# Nanobody variants against a bacterial DUF1064 domain-containing protein

Target, a DUF1064 domain-containing protein: MIRDRTKYGAVRTDGFASKREAHRYRELRLLERSGVITGLECQVAFELQAPASTGTLATVGRYIADFVYIENGRKVVEDAKGVRTHLYQWKRRHFEIQYGMPITEV

Starting nanobody, numbered sequentially rather than by an antibody scheme: QVQLVESGGGLVQPGGSLRLSCAASGFTISYGFMIWVRQAPGKGPEWIAYIIDGVTKVRDDSTKGRFTISRDNAKNTLYLQMTSLKPEDTALYYCARLVRPSSPFKYRGPGTQVTVSS

Backbone model:
Amino acid sequence: MIRDRTKYGAVRTDGFASKREAHRYRELRLLERSGVITGLECQVAFELQAPASTGTLATVGRYIADFVYIENGRKVVEDAKGVRTHLYQWKRRHFEIQYGMPITEV
Amino acid sequence: QVQLVESGGGLVQPGGSLRLSCAASGFTISYGFMIWVRQAPGKGPEWIAYIIDGVTKVRDDSTKGRFTISRDNAKNTLYLQMTSLKPEDTALYYCARLVRPSSPFKYRGPGTQVTVSS
């Protein structure tokens, strides 16, 4: 497991949850060092929000992405696919609607 | 020892096509993380395309769909198919095997020159 603190202050948690995540991290590091991607961050938390009855936004959960980076000028939010729990599927749907971008599953 | 040798470059007219080859020895290319890079005179290196675990990615902004990366595992060879070539594609093209982040281009070939001119 790794505990990381990204250069932009994103929350880091210990560990790659699987060999798949660890392997993907090594690949992404090679891409970053070769100049293909930039801004690689691990275990990046995204607040999931919805309007409260008062009209203010309330945080209703968090989605933690395995990796975030820039490739071909576009932000990529990546999840090393393993088991798609029902909770993950709800969070993914919420994330994609709220942030207007897909989660890339690898 | 790892060795990569590029070939297939040359002089070609605008609009033409070339297929570059990168013959690998000292490792099995199907296991490799392979990348094509080009360097034009007076410019820094520019990545063009990579292949990892059978998944390919091509740089969008400079190639605009004209280039394709592939490999032939039986020949232990990586390819870059280039079509609709333009003068701005003129460069030294080389392949590299990415192994360690601290030395990403340690295992590269000497390159093959592509010159696009009428």

Nothing was measured at the bench; all structures and effects on binding were computed.

## Phe33Leu

With Phe33Leu, the predicted association with the target improved greatly. In CDR1, Phe33 had rested against the target's helical residues Glu27, Leu30 and Leu31. Leucine kept both leucine contacts and gave up Glu27, while binder Leu98 lost target Ser34. The contacts alone did not explain the gain, but a smaller aliphatic side chain may have fitted this hydrophobic patch better than a ring. The mutation was carried forward.

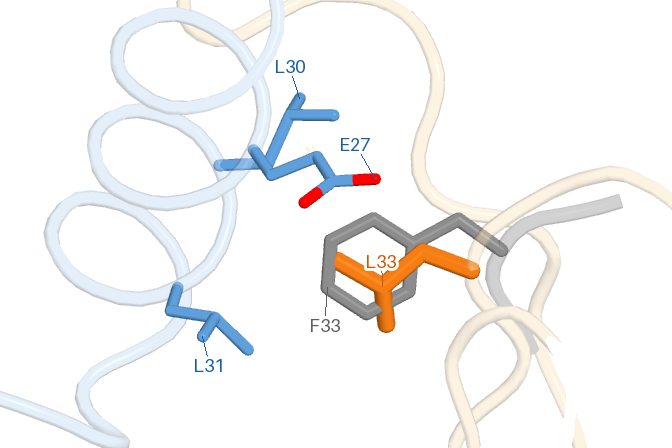
Phe33Leu, with the old side chain in gray, the new one in orange, and target Glu27, Leu30 and Leu31 in blue. The close-ups each come from a single predicted structure, whose polar contacts are dashed; the text goes by what most predictions agree on, which may be fewer bonds.

## Pro101Glu/Pro104Glu

Pro101Glu/Pro104Glu was classed as strongly affinity-reducing in the prediction. In CDR3, Pro101 had lain against target Leu30 and Arg33, with a backbone hydrogen bond to the latter, and Pro104 against Arg33 and Ser34. The candidate could not be placed reliably. Glutamates might seem natural partners for an arginine, but losing the prolines' packing and rigidity probably cost more.

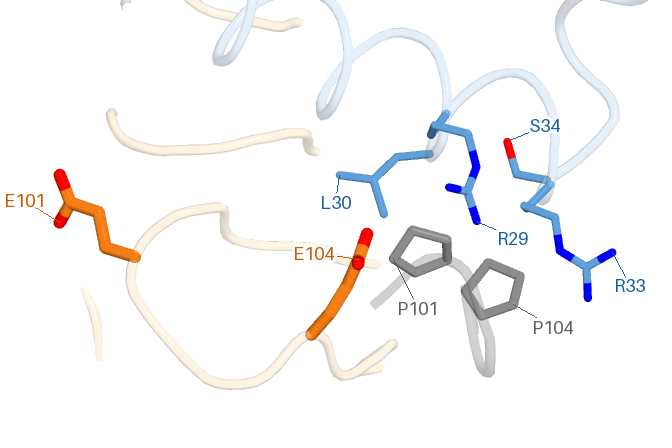
Pro101Glu/Pro104Glu laid onto the earlier design's pose, with target Arg29, Leu30, Arg33 and Ser34.

## Val55Arg/Arg100Glu

Relative to the best design so far, Val55Arg/Arg100Glu strengthened the modelled association. Val55 in CDR2 had no stable partner, whereas arginine formed a salt bridge with target Glu27, despite lying near the like-charged Arg24. Binder position 100 only grazed target Leu30 before and after. The salt bridge was a plausible cause, although neither mutation was tried alone. Both were kept.

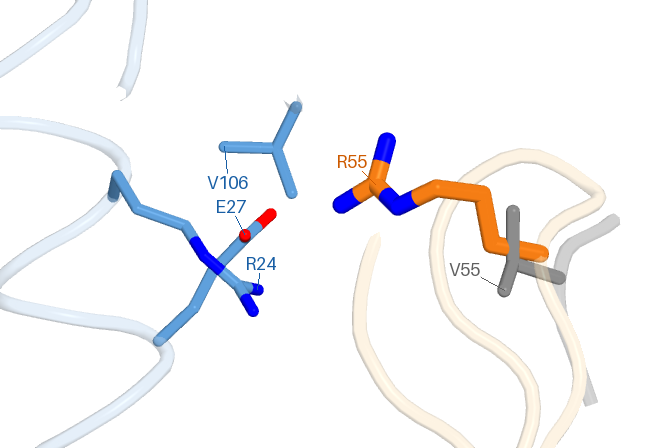
Val55Arg with target Arg24, Glu27 and Val106.

## Ile52Phe

With Ile52Phe, predicted binding deteriorated sharply. Ile52 in CDR2 had packed against target Glu27, and the phenylalanine candidate had no dependable pose. The ring may have been too bulky so close to the helix, though there were no new contacts to confirm this.

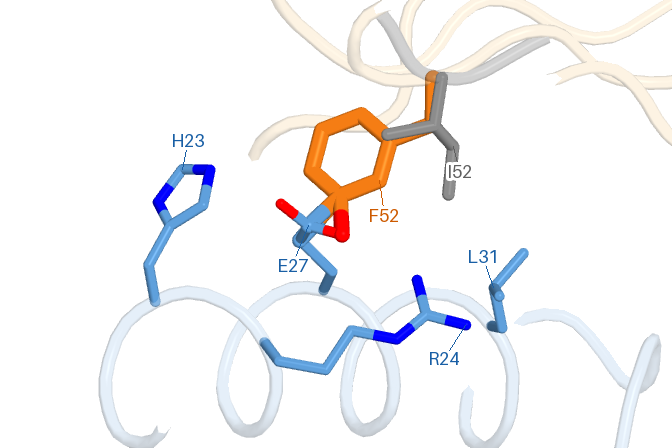
Ile52Phe with target His23, Arg24, Glu27 and Leu31.

## Leu98Ile

The prediction marked Leu98Ile as strongly affinity-reducing. This CDR3 residue kept target Leu30 and added Ser34, and binder Asp53 gained a hydrogen bond to target His23. However, binder Val58 and Asp60 lost their backbone hydrogen bonds to the target's loop residue Asn72. Branching nearer the backbone may have shifted the nanobody enough to loosen that distant edge.

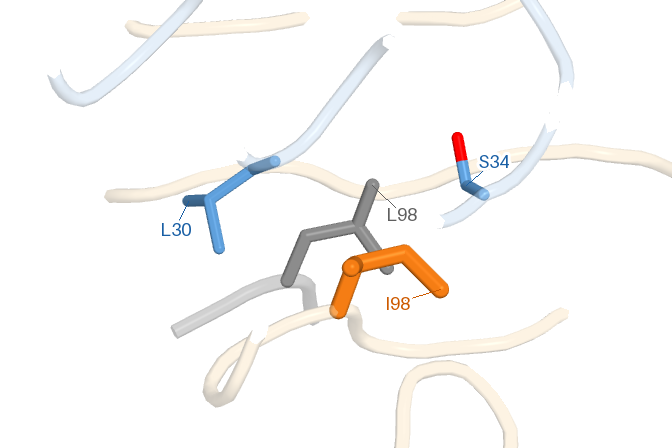
Leu98Ile with target Leu30 and Ser34.

## Tyr50Lys

Against the best design so far, Tyr50Lys greatly weakened the computed association. Tyr50 in CDR2 had covered target Leu31, Val36 and Glu71 and hydrogen-bonded to that glutamate. Lysine kept Leu31 and made a salt bridge with Glu71 but lost Val36, and contacts around target Asn72 rearranged. A charge pair apparently could not replace the broad surface of the ring.

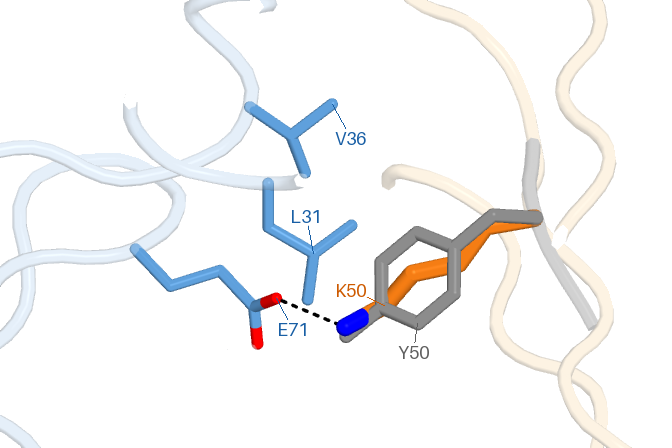
Tyr50Lys with target Leu31, Val36 and Glu71.

## Leu33Phe/Ser102Asn

With Leu33Phe/Ser102Asn, the modelled association became much poorer. Phenylalanine again touched target Glu27 as well as Leu30 and Leu31, while CDR3 position 102 only brushed target Arg33 with either side chain. Because Phe33Leu alone had helped so much, its reversal was the likely cause.

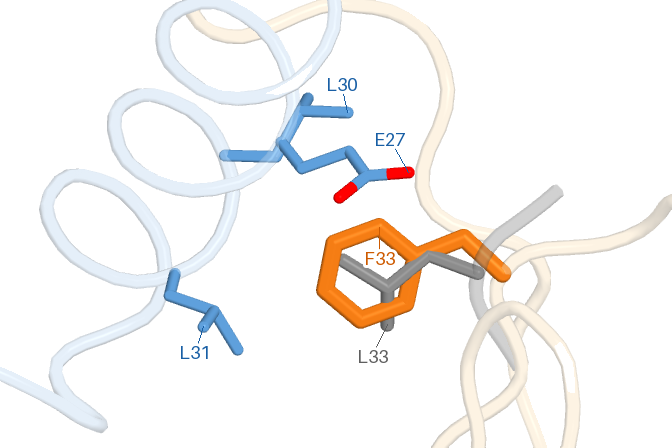
Leu33Phe with target Glu27, Leu30 and Leu31.

## Tyr50His/Phe105Leu

Tyr50His/Phe105Leu was predicted to be strongly affinity-reducing. It replaced the tyrosine spanning target Leu31, Val36 and Glu71, along with the CDR3 phenylalanine on target Ser34. No reliable pose emerged. Both smaller side chains may have left gaps, but their effects could not be separated.

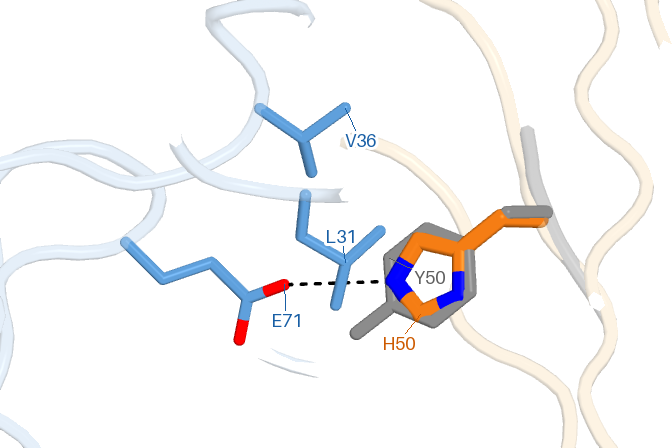
Tyr50His with target Leu31, Val36 and Glu71.

## Glu100Ile/Pro104Thr

Compared with the best design so far, Glu100Ile/Pro104Thr weakened predicted binding by a wide margin. Binder position 100 stayed at the fringe of target Leu30. Threonine merely skimmed target Arg33, where proline had sat against both Arg33 and Ser34, and contacts near target Glu71 and Asn72 shifted. Loss of the proline seemed the likelier cause, though it was not isolated.

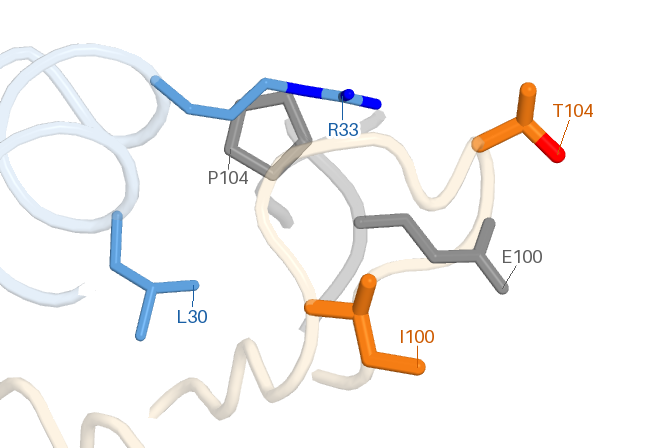
Glu100Ile/Pro104Thr with target Leu30 and Arg33, the old binder laid onto the new pose.

## Arg55Gly/Pro101Asn

With Arg55Gly/Pro101Asn, the computed association deteriorated. Glycine gave up the salt bridge to target Glu27, and asparagine kept only a glancing contact with target Arg33 in place of proline's packing and backbone hydrogen bond. Binder Lys57 also lost its salt bridge to target Glu71. New hydrogen bonds to target His23 and Asn72 apparently did not compensate.

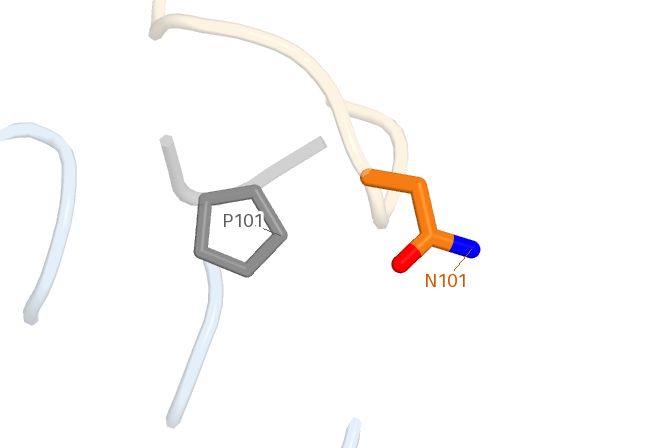
Pro101Asn, the old binder laid onto the new pose, with no target residue near enough to draw.

## Arg55Lys/Phe105Asn

Arg55Lys/Phe105Asn came out as strongly affinity-reducing in the calculation. Lysine preserved the salt bridge with target Glu27, but asparagine left target Ser34 and scarcely reached Arg33. Binder Trp47 and Val58 also let go of target Asn72. With the charge at position 55 conserved, the missing phenylalanine ring was the more probable explanation.

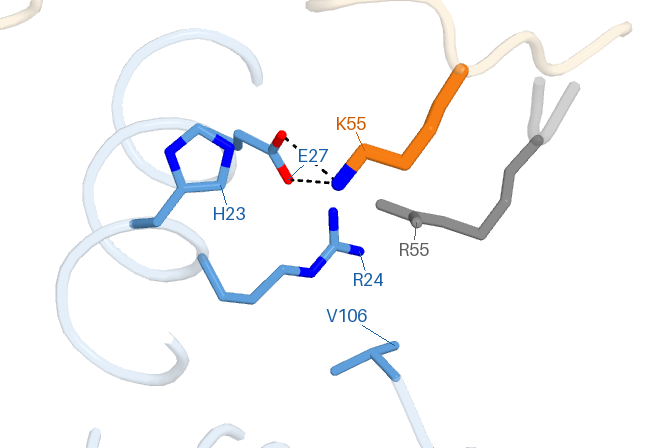
Arg55Lys with target His23, Arg24, Glu27 and Val106.

## Asp53Tyr

Relative to the best design so far, Asp53Tyr weakened the predicted association. Asp53 in CDR2 had sat near the like-charged target Glu27, and tyrosine removed that repulsion while resting on target His23. Locally this looked favorable, but binder Pro101 lost its backbone hydrogen bond to target Arg33, which may have outweighed the benefit.

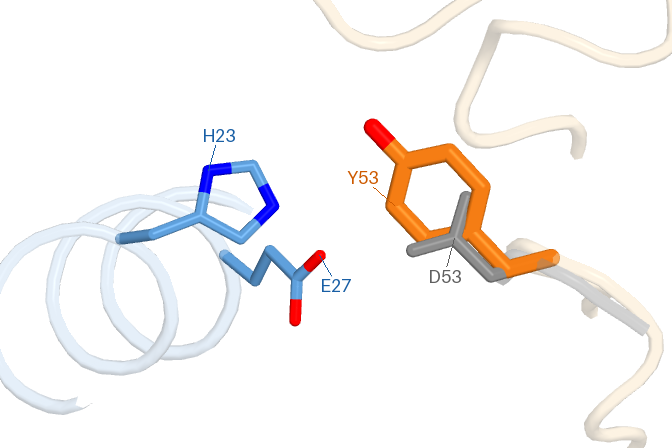
Asp53Tyr with target His23 and Glu27.

## Lys57Tyr

With Lys57Tyr, modelled binding fell steeply. Lys57 in CDR2 had lain along target Glu71 and formed a salt bridge with it, whereas tyrosine made only marginal contact with target Arg24 and Glu71. With no other contact changing, the result pointed to that charge pair as an important anchor.

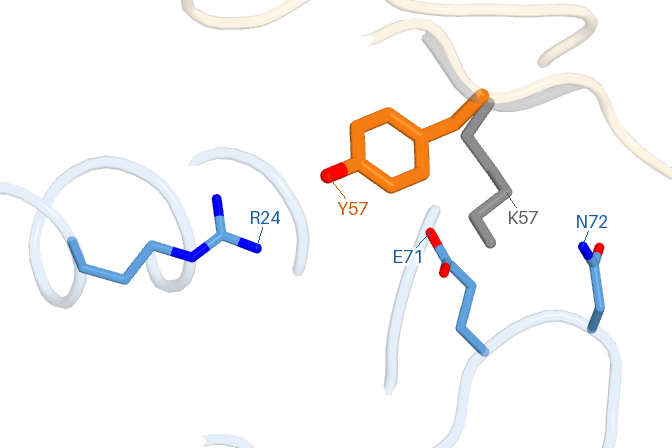
Lys57Tyr with target Arg24, Glu71 and Asn72.

## Leu98Phe/Val99Glu

The prediction classed Leu98Phe/Val99Glu as strongly affinity-reducing. Binder position 98 moved from target Leu30 to Ser34, and Glu99 made a backbone hydrogen bond to target Arg33, where valine had only grazed Leu30. As with Leu98Ile, binder Val58 and Asp60 lost their backbone bonds to target Asn72, suggesting that reshaping this part of CDR3 disturbed the wider interface.

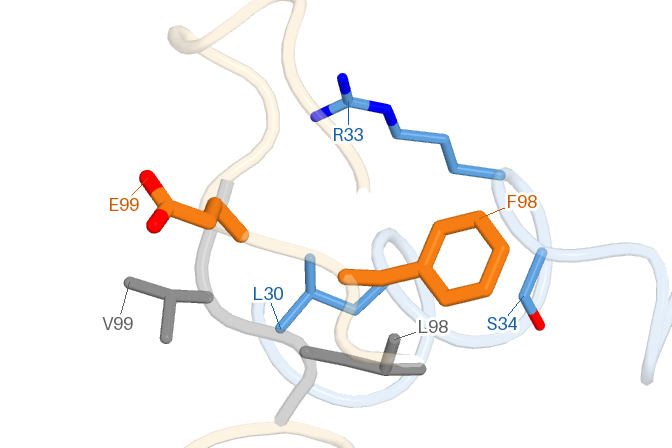
Leu98Phe/Val99Glu with target Leu30, Arg33 and Ser34.

## Leu33Ile/Pro101Leu

Against the best design so far, Leu33Ile/Pro101Leu strengthened the computed association. Ile33 held target Leu30 and Leu31 and added Glu27 without an aromatic ring's bulk. Leu101 lost proline's backbone hydrogen bond but extended its packing from target Leu30 and Arg33 to Arg29. Binder Val99 gained a backbone hydrogen bond to target Arg26, and binder Leu98 regained target Ser34. Fuller coverage of the helix probably helped, although neither mutation could take sole credit. Both were carried forward.

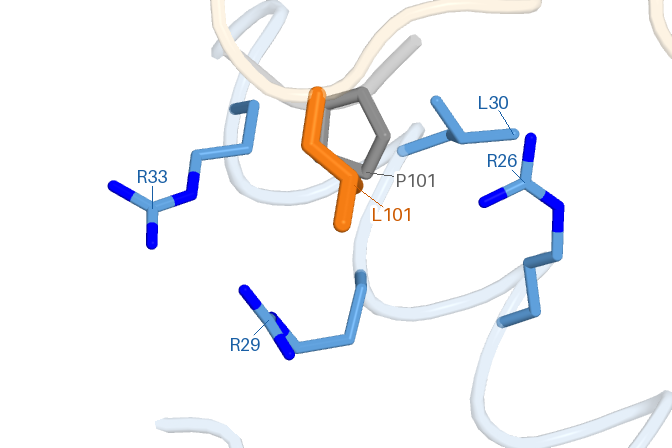
Pro101Leu with target Arg26, Arg29, Leu30 and Arg33.

## Leu98Glu/Phe105Ile

With Leu98Glu/Phe105Ile, the predicted association worsened greatly. Glu98 kept target Leu30 and Ser34 and added a salt bridge to Arg33, but Ile105 lost Ser34 and found no lasting partner. Some contacts with target Glu71 and Asn72 also disappeared. Placing a charge against a leucine, removing the ring, or both may have outweighed the new polar bonds.

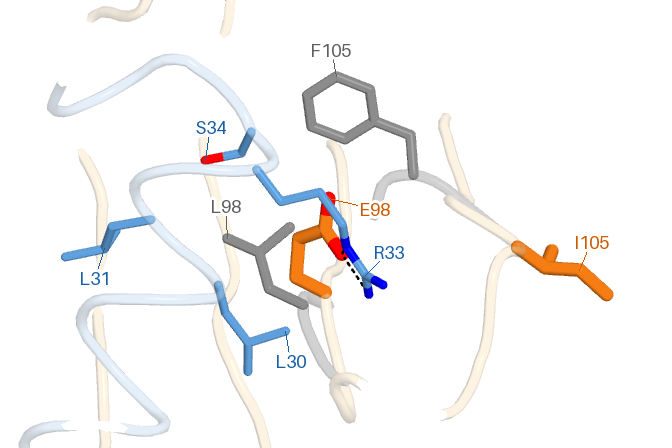
Leu98Glu/Phe105Ile with target Leu30, Leu31, Arg33 and Ser34.

## Arg59Leu/Leu98His

Arg59Leu/Leu98His was computed to be strongly affinity-reducing. Arg59 in CDR2 had hardly touched target Asn72, while binder Leu98 had packed against target Leu30 and Ser34. The candidate's pose was too uncertain to interpret, but the result matched the poor showing of other replacements for Leu98.

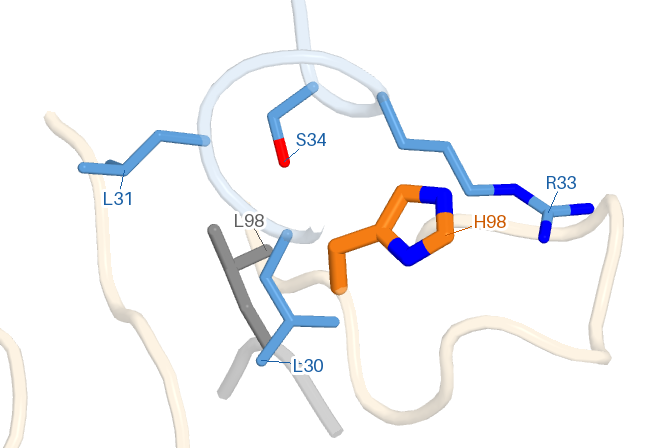
Leu98His with target Leu30, Leu31, Arg33 and Ser34.

## Ile52Tyr/Pro104Ile

Relative to the best design so far, Ile52Tyr/Pro104Ile greatly weakened modelled binding. Tyr52 reached target Arg24 as well as Glu27, but binder Arg55 lost its salt bridge to that glutamate. Ile104 kept target Arg33 and lost Ser34, and binder Val99 lost its bond to target Arg26. A ring at position 52 may again have crowded the helix, though losing the proline could also have contributed.

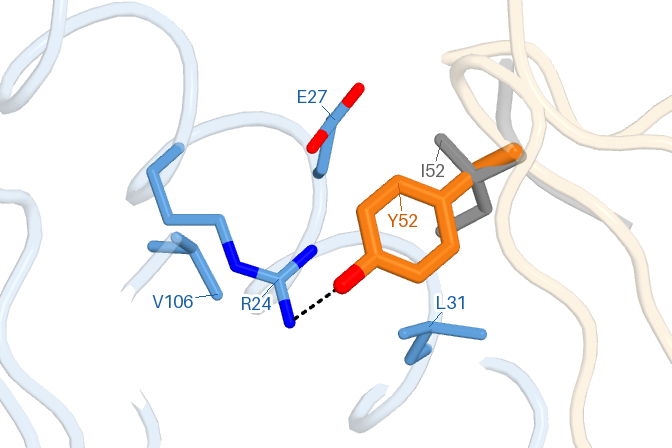
Ile52Tyr with target Arg24, Glu27, Leu31 and Val106.

## Phe33Ile/Val55Arg/Arg100Glu/Pro101Leu

The best design overall carried these four mutations. It was predicted to bind far better than the starting nanobody, through a confidently modelled interface.

Its sequence: QVQLVESGGGLVQPGGSLRLSCAASGFTISYGIMIWVRQAPGKGPEWIAYIIDGRTKVRDDSTKGRFTISRDNAKNTLYLQMTSLKPEDTALYYCARLVELSSPFKYRGPGTQVTVSS

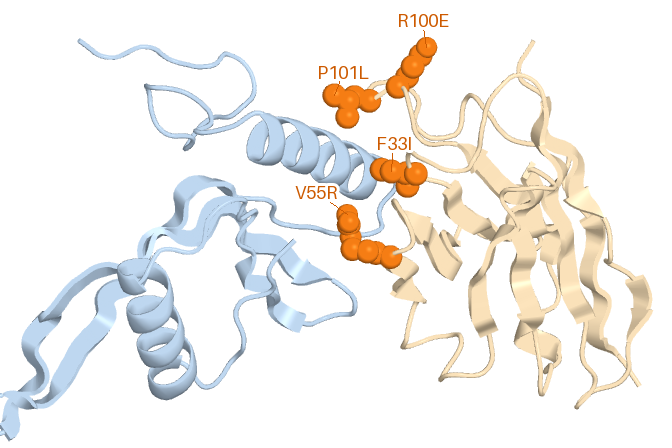
The final complex, with the target in pale blue, the binder in pale orange and side chains that differ from the start as orange spheres.

On the target's helix, the predictions favored aliphatic side chains around Leu30 and Leu31: isoleucine or leucine at binder position 33, leucine at 98, and leucine at 101, at least alongside Ile33. They also favored keeping binder Ile52 against target Glu27, and binder Pro104 and Phe105 near target Ser34, although those two were only ever changed in double mutants.

In CDR2, they favored Tyr50 spanning target Leu31, Val36 and Glu71, with positive charges at 57 and probably 55 to meet target Glu71 and Glu27, respectively. Many poorer candidates lost backbone bonds from binder Val58 or Asp60 to target Asn72, so that edge seemed worth preserving.

The predictions argued against aromatic rings at binder positions 33, 52, 53 and 57, against replacing Tyr50 or Leu98, and, less directly, against polar side chains at 101, 104 and 105. They did not favor a new salt bridge when it came at the expense of existing packing.